# Minibinder substitutions against a Nocardiaceae tautomerase family protein

A proline just behind the N-terminal methionine marks one end of the binding site on this target, a tautomerase family protein from Nocardiaceae. From there the site follows a strand and the helix beside it, with several arginines toward the far end. The 79-residue minibinder lays its own helix against the target's helix and pairs its fifth strand with the target's strand.

Target sequence: MPIIAVSLIEGRDPDTIRRLQDALHDAAVRTLGVPEDTVKVIIRPIPPELWCSGGETIAERRQRETIA

Starting binder: SNQLVFTVDSKGRILPDSYARFAGDNRRNRLTADGRLELRGKANREAARTKAAFARLATPLLAPFLRPGPDAKFELTVD

The predicted pose of the binder on its target:
């Protein structure tokens, strides 16, 4: 049973996220050779202040790049 | 379980911390920027092929949603 989990920064439009879920579902069916009803797609929207990489949050990086 | 973990940037590039693991083996097999697995030892070749194909199909789906730098992480788990 394939589970596709995607962590991405929040703020995308819901219809766009729905299209992403459908596209990932189709990609899994095409490449993994599994029945469609066994595929799970989970979208994990992450607030930018909660995604820290290399000691810097995405929120901090975005503020730094805006203040230039 | 078999697992593929990868991060994608806004240019559709698979980032260097991307890898696959296969059931019964905790070693990380690097996923290259062009979507190929560098297998260590005798990994399950068919599972590797299908995971790499998934990564290559999934990667461009996220690129339009991303700002510069990694804004998305995929985790594919297959039992």
């Amino acid at each position: 049973m394939p589970i596709i989990a995607v962590s991405l920064i929040e703020g995308r439009d819901p219809d766009t996220i729905r299209r992403l879920q459908d596209a990932l579902h189709d990609a899994a069916v095409r490449t993994l050779g599994v029945p469609e009803d066994t595929v799970k797609v989970i979208i994990r929207p992450i607030p930018p202040e909660l995604w820290c990489s290399g000691g810097e949050t995405i929120a901090e990086r975005r503020q730094r790049e805006t203040i230039a | 379980s078999n697992q593929l973990v990868f991060t994608v940037d806004s240019k559709g590039r698979i980032l260097p911390d991307s890898y696959a693991r296969f059931a019964g083996d905790n070693r990380r097999n690097r996923l290259t920027a062009d979507g190929r697995l560098e297998l260590r030892g005798k990994a399950n070749r068919e599972a590797a092929r299908t995971k790499a194909a998934f990564a290559r199909l999934a990667t461009p789906l996220l690129a339009p949603f991303l700002r510069p730098g990694p804004d998305a992480k995929f985790e594919l788990t297959v039992d």

All structures and outcomes here are computed predictions, and none has been checked by experiment. Each variant is built on, and compared with, the best design so far.

## Variant 1: F54A+L66R

If F54A+L66R is engineered into this binder, the target is predicted to find it a far looser partner. Binder Phe54 normally reaches from the helix to target Ile4, Ala27 and Ala28, while binder loop residue Leu66 only grazes target Arg12. The variant cannot be placed reliably, so its contacts are unknown. Removing the ring plausibly leaves a cavity, and the new arginine may repel target Arg12, but the effects cannot be separated.

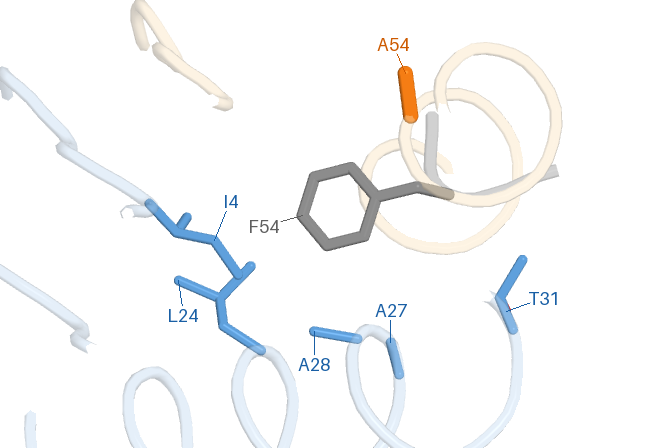
F54A beside target Ile4, Leu24, Ala27, Ala28 and Thr31, with the old side chain gray, the new one orange and target residues blue. Dashes in these pictures mark polar contacts in a single prediction; some don't hold up in repeat predictions, and the text doesn't count them.

## Variant 2: L61D+F74V

Under L61D+F74V, predicted affinity for the target goes down. Beforehand, Leu61 on the binder's helix rests on target Ala23, and Phe74 on its strand meets target Val6 and Leu24. No dependable bound arrangement emerges afterward. Burying aspartate against a nonpolar surface is generally costly, and valine is much smaller than phenylalanine, but this pair alone cannot show which matters.

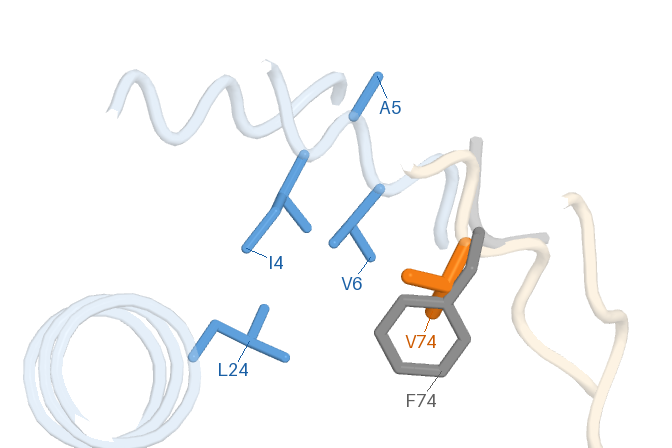
F74V with target Ile4, Ala5, Val6 and Leu24.

## Variant 3: D79E

With D79E, the binder is expected to bind the target much as before. Its C-terminal residue only brushes target Met1, whether aspartate or glutamate. The extra methylene keeps the charge and finds no new partner, and the starting design remains the best so far.

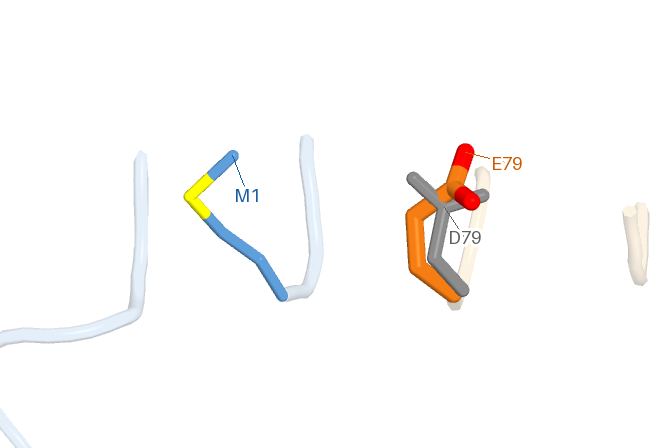
D79E next to target Met1.

## Variant 4: P70E

Once P70E is introduced, the target is predicted to find the binder a far tighter partner. Pro70, in the binder loop leading into the pairing strand, scarcely reaches target Ile58 and Arg61. Glu70 lies against target Ile9 and forms a salt bridge with target Arg62. Farther along, binder Leu76 gains contact with target Pro2.

Glutamate seems to suit this spot because its methylenes can cover a hydrophobic side chain while its carboxylate reaches a positive charge. P70E is carried forward.

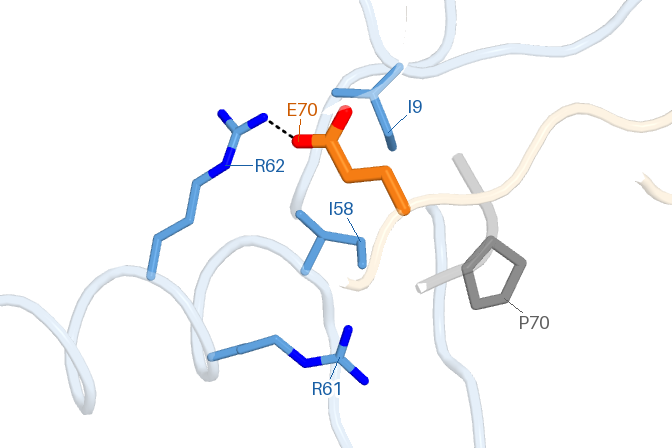
P70E among target Ile9, Ile58, Arg61 and Arg62.

## Variant 5: L61M

Under L61M, computed affinity holds steady. Methionine keeps leucine's contact with target Ala23 and extends to Ala27, one turn along the same helix. Binder Glu70 gains a salt bridge to target Arg12, but binder Phe65 and Leu76 lose their packing against target Arg12 and Pro2, respectively. Gains and losses may cancel, and the substitution is not kept.

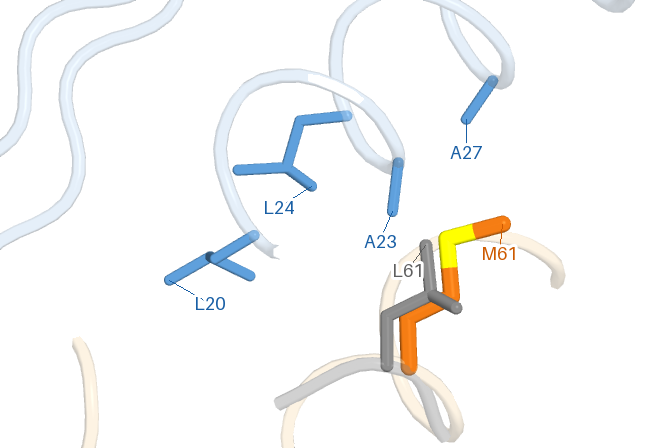
L61M facing target Leu20, Ala23, Leu24 and Ala27.

## Variant 6: T50D

With T50D, the modelled binder holds the target about as well as before. Thr50 on the binder's helix makes only glancing contact with target Thr31 and Leu32, as does aspartate. Both may be too short to engage this end of the target helix. A like-charge approach between binder Arg67 and target Arg12 disappears without evident benefit.

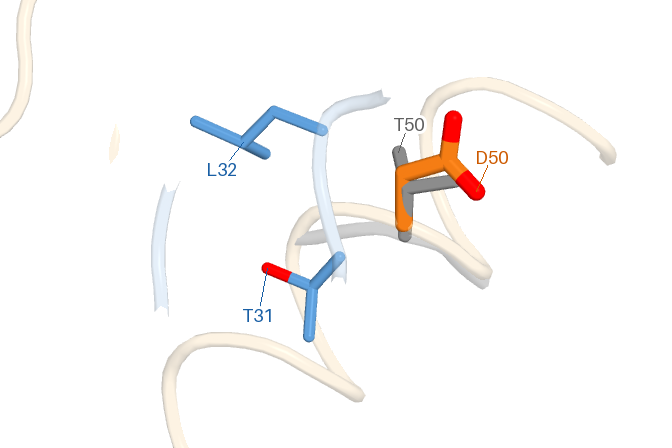
T50D near target Thr31 and Leu32.

## Variant 7: E70L

If E70L is built in, the target is expected to find the binder a much looser partner. Leucine still touches target Ile9 and also lies against Ile58, but the salt bridge to target Arg62 is gone. Elsewhere, binder Leu57 gains target Thr31 and binder Phe74 loses target Ile4. Since both proline and leucine fare far worse than glutamate, charge is probably what counts here. Glu70 stays in the binder.

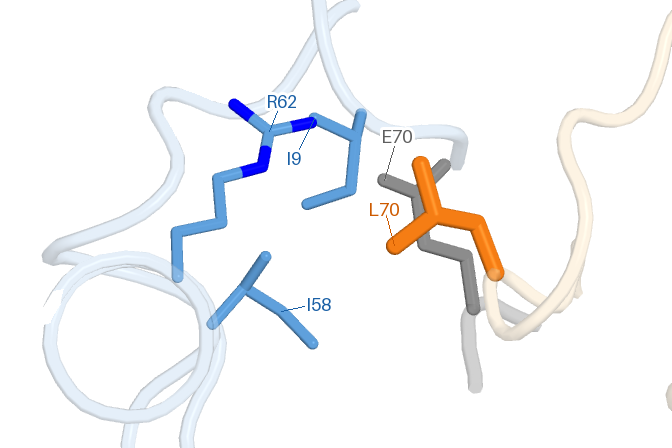
E70L with target Ile9, Ile58 and Arg62.

## Variant 8: D71E

Under D71E, predicted affinity is essentially level. In the best design so far, binder loop residue Asp71 skims target Ser7, Leu8 and Trp51. The longer glutamate settles against that tryptophan, and target Arg12 pairs with binder Glu70 while no longer sitting close to binder Arg67. Binder Phe74 loses target Ile4. These mostly attractive changes do not explain the flat result, and Asp71 is retained.

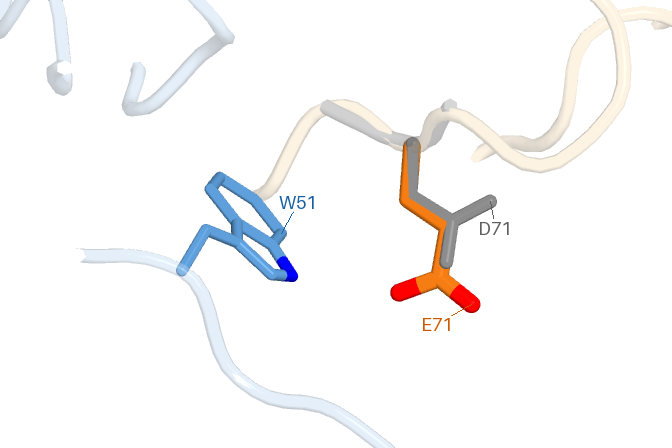
D71E beside target Trp51.

## Variant 9: A53G

With A53G, the prediction is that the binder binds about as avidly as before. The methyl group of Ala53, on the binder's helix, sits against target Thr31, which glycine hardly reaches. Binder Phe74 also loses target Leu24, while binder Arg67 parts from target Arg12. The small methyl contact appears dispensable, though removing it earns nothing.

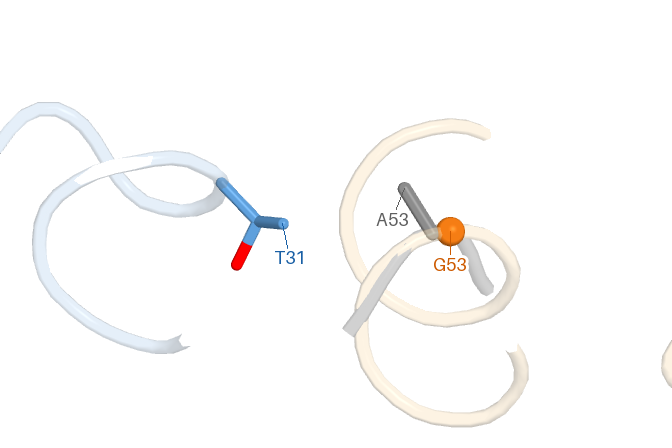
A53G opposite target Thr31.

## Variant 10: T50Q+L61I

If T50Q+L61I is engineered into the binder's helix, the target is predicted to find it a tighter partner. Where threonine made only marginal contact, Gln50 lies against target Thr31 and Leu32 and hydrogen bonds to the latter's backbone. Ile61 covers target Ala23, as leucine did. Binder Leu57 gains target Arg30 and Thr31, although binder Leu62 and Phe74 lose target Val6 and Ile4, respectively. Binder Arg67 also moves clear of target Arg12.

Glutamine's reach and amide group offer a likely explanation, but neither substitution is tested alone. Both are carried forward with P70E.

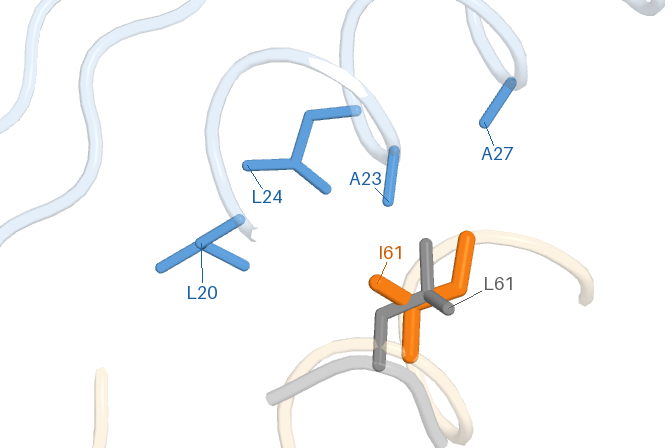
L61I facing target Leu20, Ala23, Leu24 and Ala27.

## Variant 11: D71E

Under D71E in this updated design, modelled affinity holds steady. This time glutamate, like aspartate, stays at the fringe of target Ser7, Leu8 and Trp51. Neighbouring binder Glu70 gains a salt bridge with target Arg12 and gives up contact with target Ile58. In both backgrounds, the length of this acidic side chain seems unimportant.

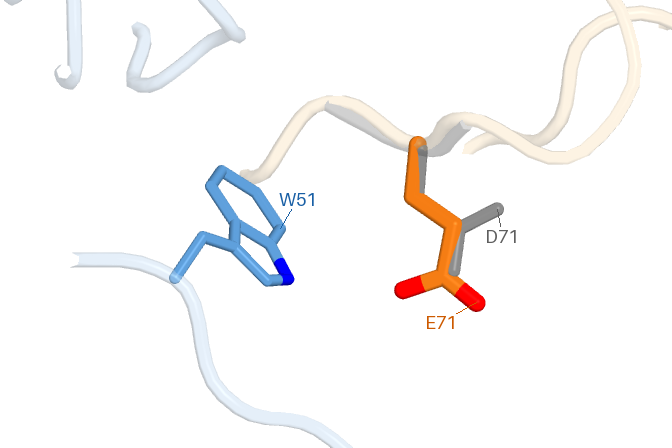
D71E shown with target Trp51.

## Variant 12: D79M

With D79M, the binder is expected to bind with about the same strength. In the current design, its terminal Asp79 hydrogen bonds to the backbone of target Met1. Methionine makes a main-chain hydrogen bond to the same residue and adds contact with target Ile3, while binder Leu57 loses target Arg30. Extra packing at a chain end may be worth little, and the substitution is left behind.

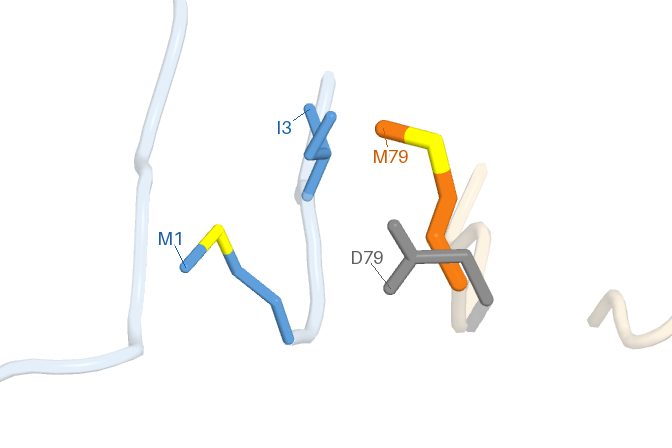
D79M alongside target Met1 and Ile3.

## Variant 13: I14P+L57P

With I14P+L57P in place, the target is predicted to find the binder a far looser partner. Binder position 14 lies in a loop and has no lasting contact with the target in either form. Binder Leu57 spans target Ala27, Arg30 and Thr31, whereas proline merely grazes Thr31. Binder Gln50 also loses its packing and hydrogen bond, despite new hydrophobic contacts elsewhere.

Proline lacks the backbone NH that a helix needs, so distortion around position 57 is a reasonable inference. I14P could also disturb the binder's fold.

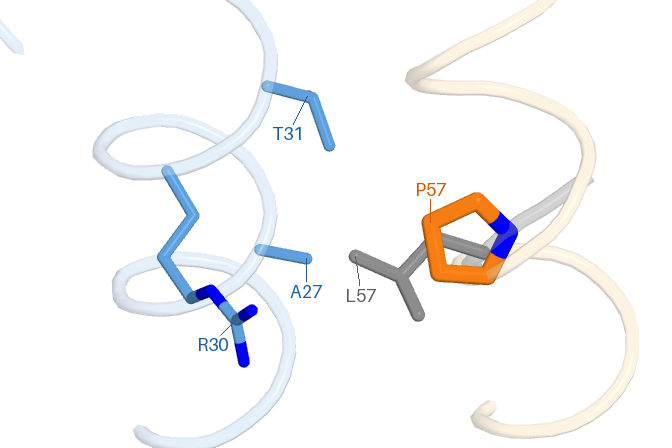
L57P opposite target Ala27, Arg30 and Thr31.

## Variant 14: K73H

Under K73H, computed affinity stays about the same. This binder strand residue pairs with target Ser7 through a backbone hydrogen bond, which histidine preserves, probably explaining the tolerance. Binder Leu62 and Phe74 regain target Val6 and Ile4, respectively, and binder Leu57 loses target Thr31. Lysine is retained.

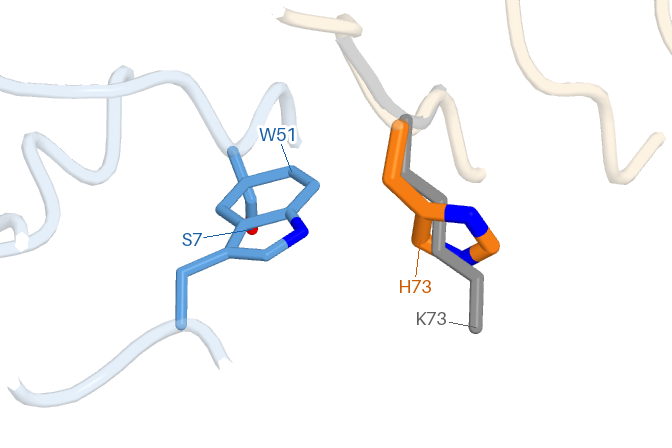
K73H with target Ser7 and Trp51.

## Variant 15: L57M

With L57M, the binder is predicted to bind much as it did. Methionine covers target Ala27, Arg30 and Thr31 just as leucine does. Both are hydrophobic and comfortable in a helix, which may be all this position requires. The best design so far is unchanged.

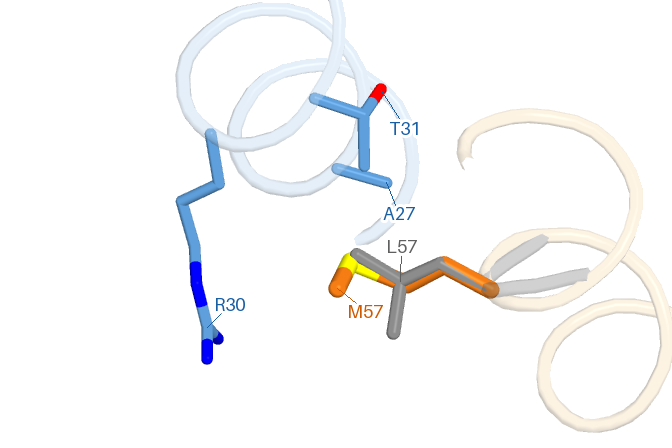
L57M beside target Ala27, Arg30 and Thr31.

## Variant 16: I61T+L76R

If I61T+L76R is introduced, the target is expected to find the binder a looser partner. Thr61 on the binder's helix still meets target Ala23. On the binder's strand, Arg76 keeps leucine's contact with target Leu32 but loses Pro2. Binder Gln50 loses its hydrogen bond, binder Glu70 loses target Ile58, and the central hydrophobic contacts rearrange.

Both substitutions put polar groups against nonpolar surface, so either or both could be responsible. Neither is kept.

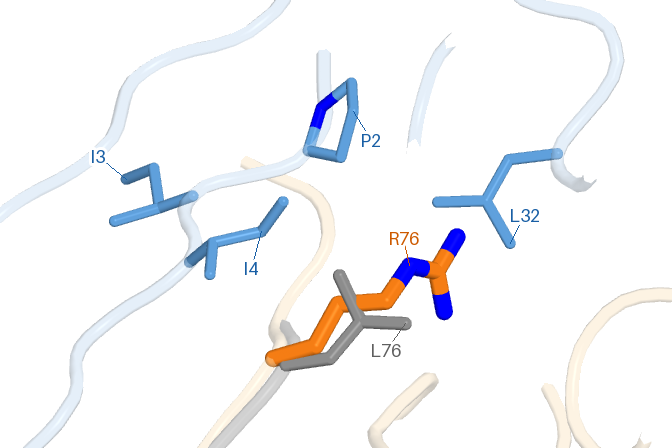
L76R among target Pro2, Ile3, Ile4 and Leu32.

## Variant 17: F74V

Under F74V alone, predicted affinity for the target goes up. Binder Phe74 contacts target Val6 and Leu24, while valine keeps only Val6, so the contacts do not explain the gain. Valine's preference for strands, or an easier fit, might contribute.

The result casts suspicion on L61D in the earlier L61D+F74V pair, although the background differs. F74V is kept.

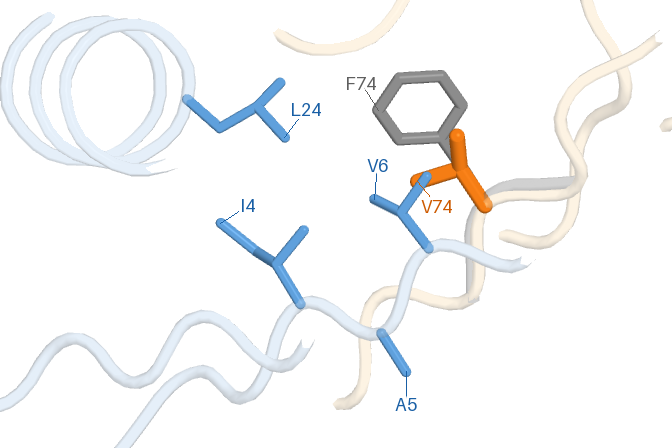
F74V next to target Ile4, Ala5, Val6 and Leu24.

## The design with T50Q+L61I+P70E+F74V

The best design overall carries T50Q+L61I+P70E+F74V. It is predicted to bind far better than the starting design, and its interface is modelled with confidence.

Final binder: SNQLVFTVDSKGRILPDSYARFAGDNRRNRLTADGRLELRGKANREAARQKAAFARLATPILAPFLRPGEDAKVELTVD

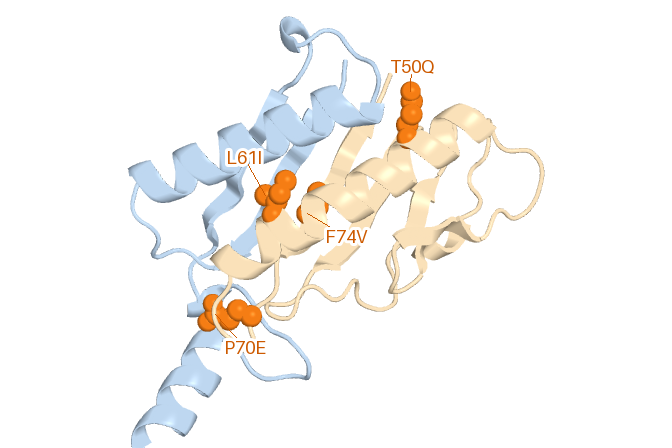
The whole final complex, with the target pale blue, the binder pale orange and the side chains that differ from the start as orange spheres.

## What this target wants from a binder

The predictions most clearly favor glutamate at binder position 70, where it covers target Ile9 and pairs with target Arg62. Along the binder's strand, positions 73, 75 and 77 make backbone hydrogen bonds to target Ser7, Ala5 and Ile3, and binder Glu75 adds a salt bridge to target Arg44. Between them, valine is favored over phenylalanine at 74, against target Val6, and binder Leu76 covers target Leu32.

On the binder's helix, the favored face is hydrophobic: Phe54, leucine or methionine at 57, a nonpolar residue at 61, and the untested Leu62 and Phe65. Binder Gln50, favored together with Ile61, extends this face with a hydrogen bond to the target backbone. Binder positions 53, 71, 73 and 79 tolerate the substitutions tried without improving.

The predictions argue against proline or leucine at binder position 70. With less certainty, because the evidence comes from paired substitutions, they also discourage shrinking Phe54, putting proline in the helix, adding positive charge at 66, and placing polar or charged side chains at 61 or 76.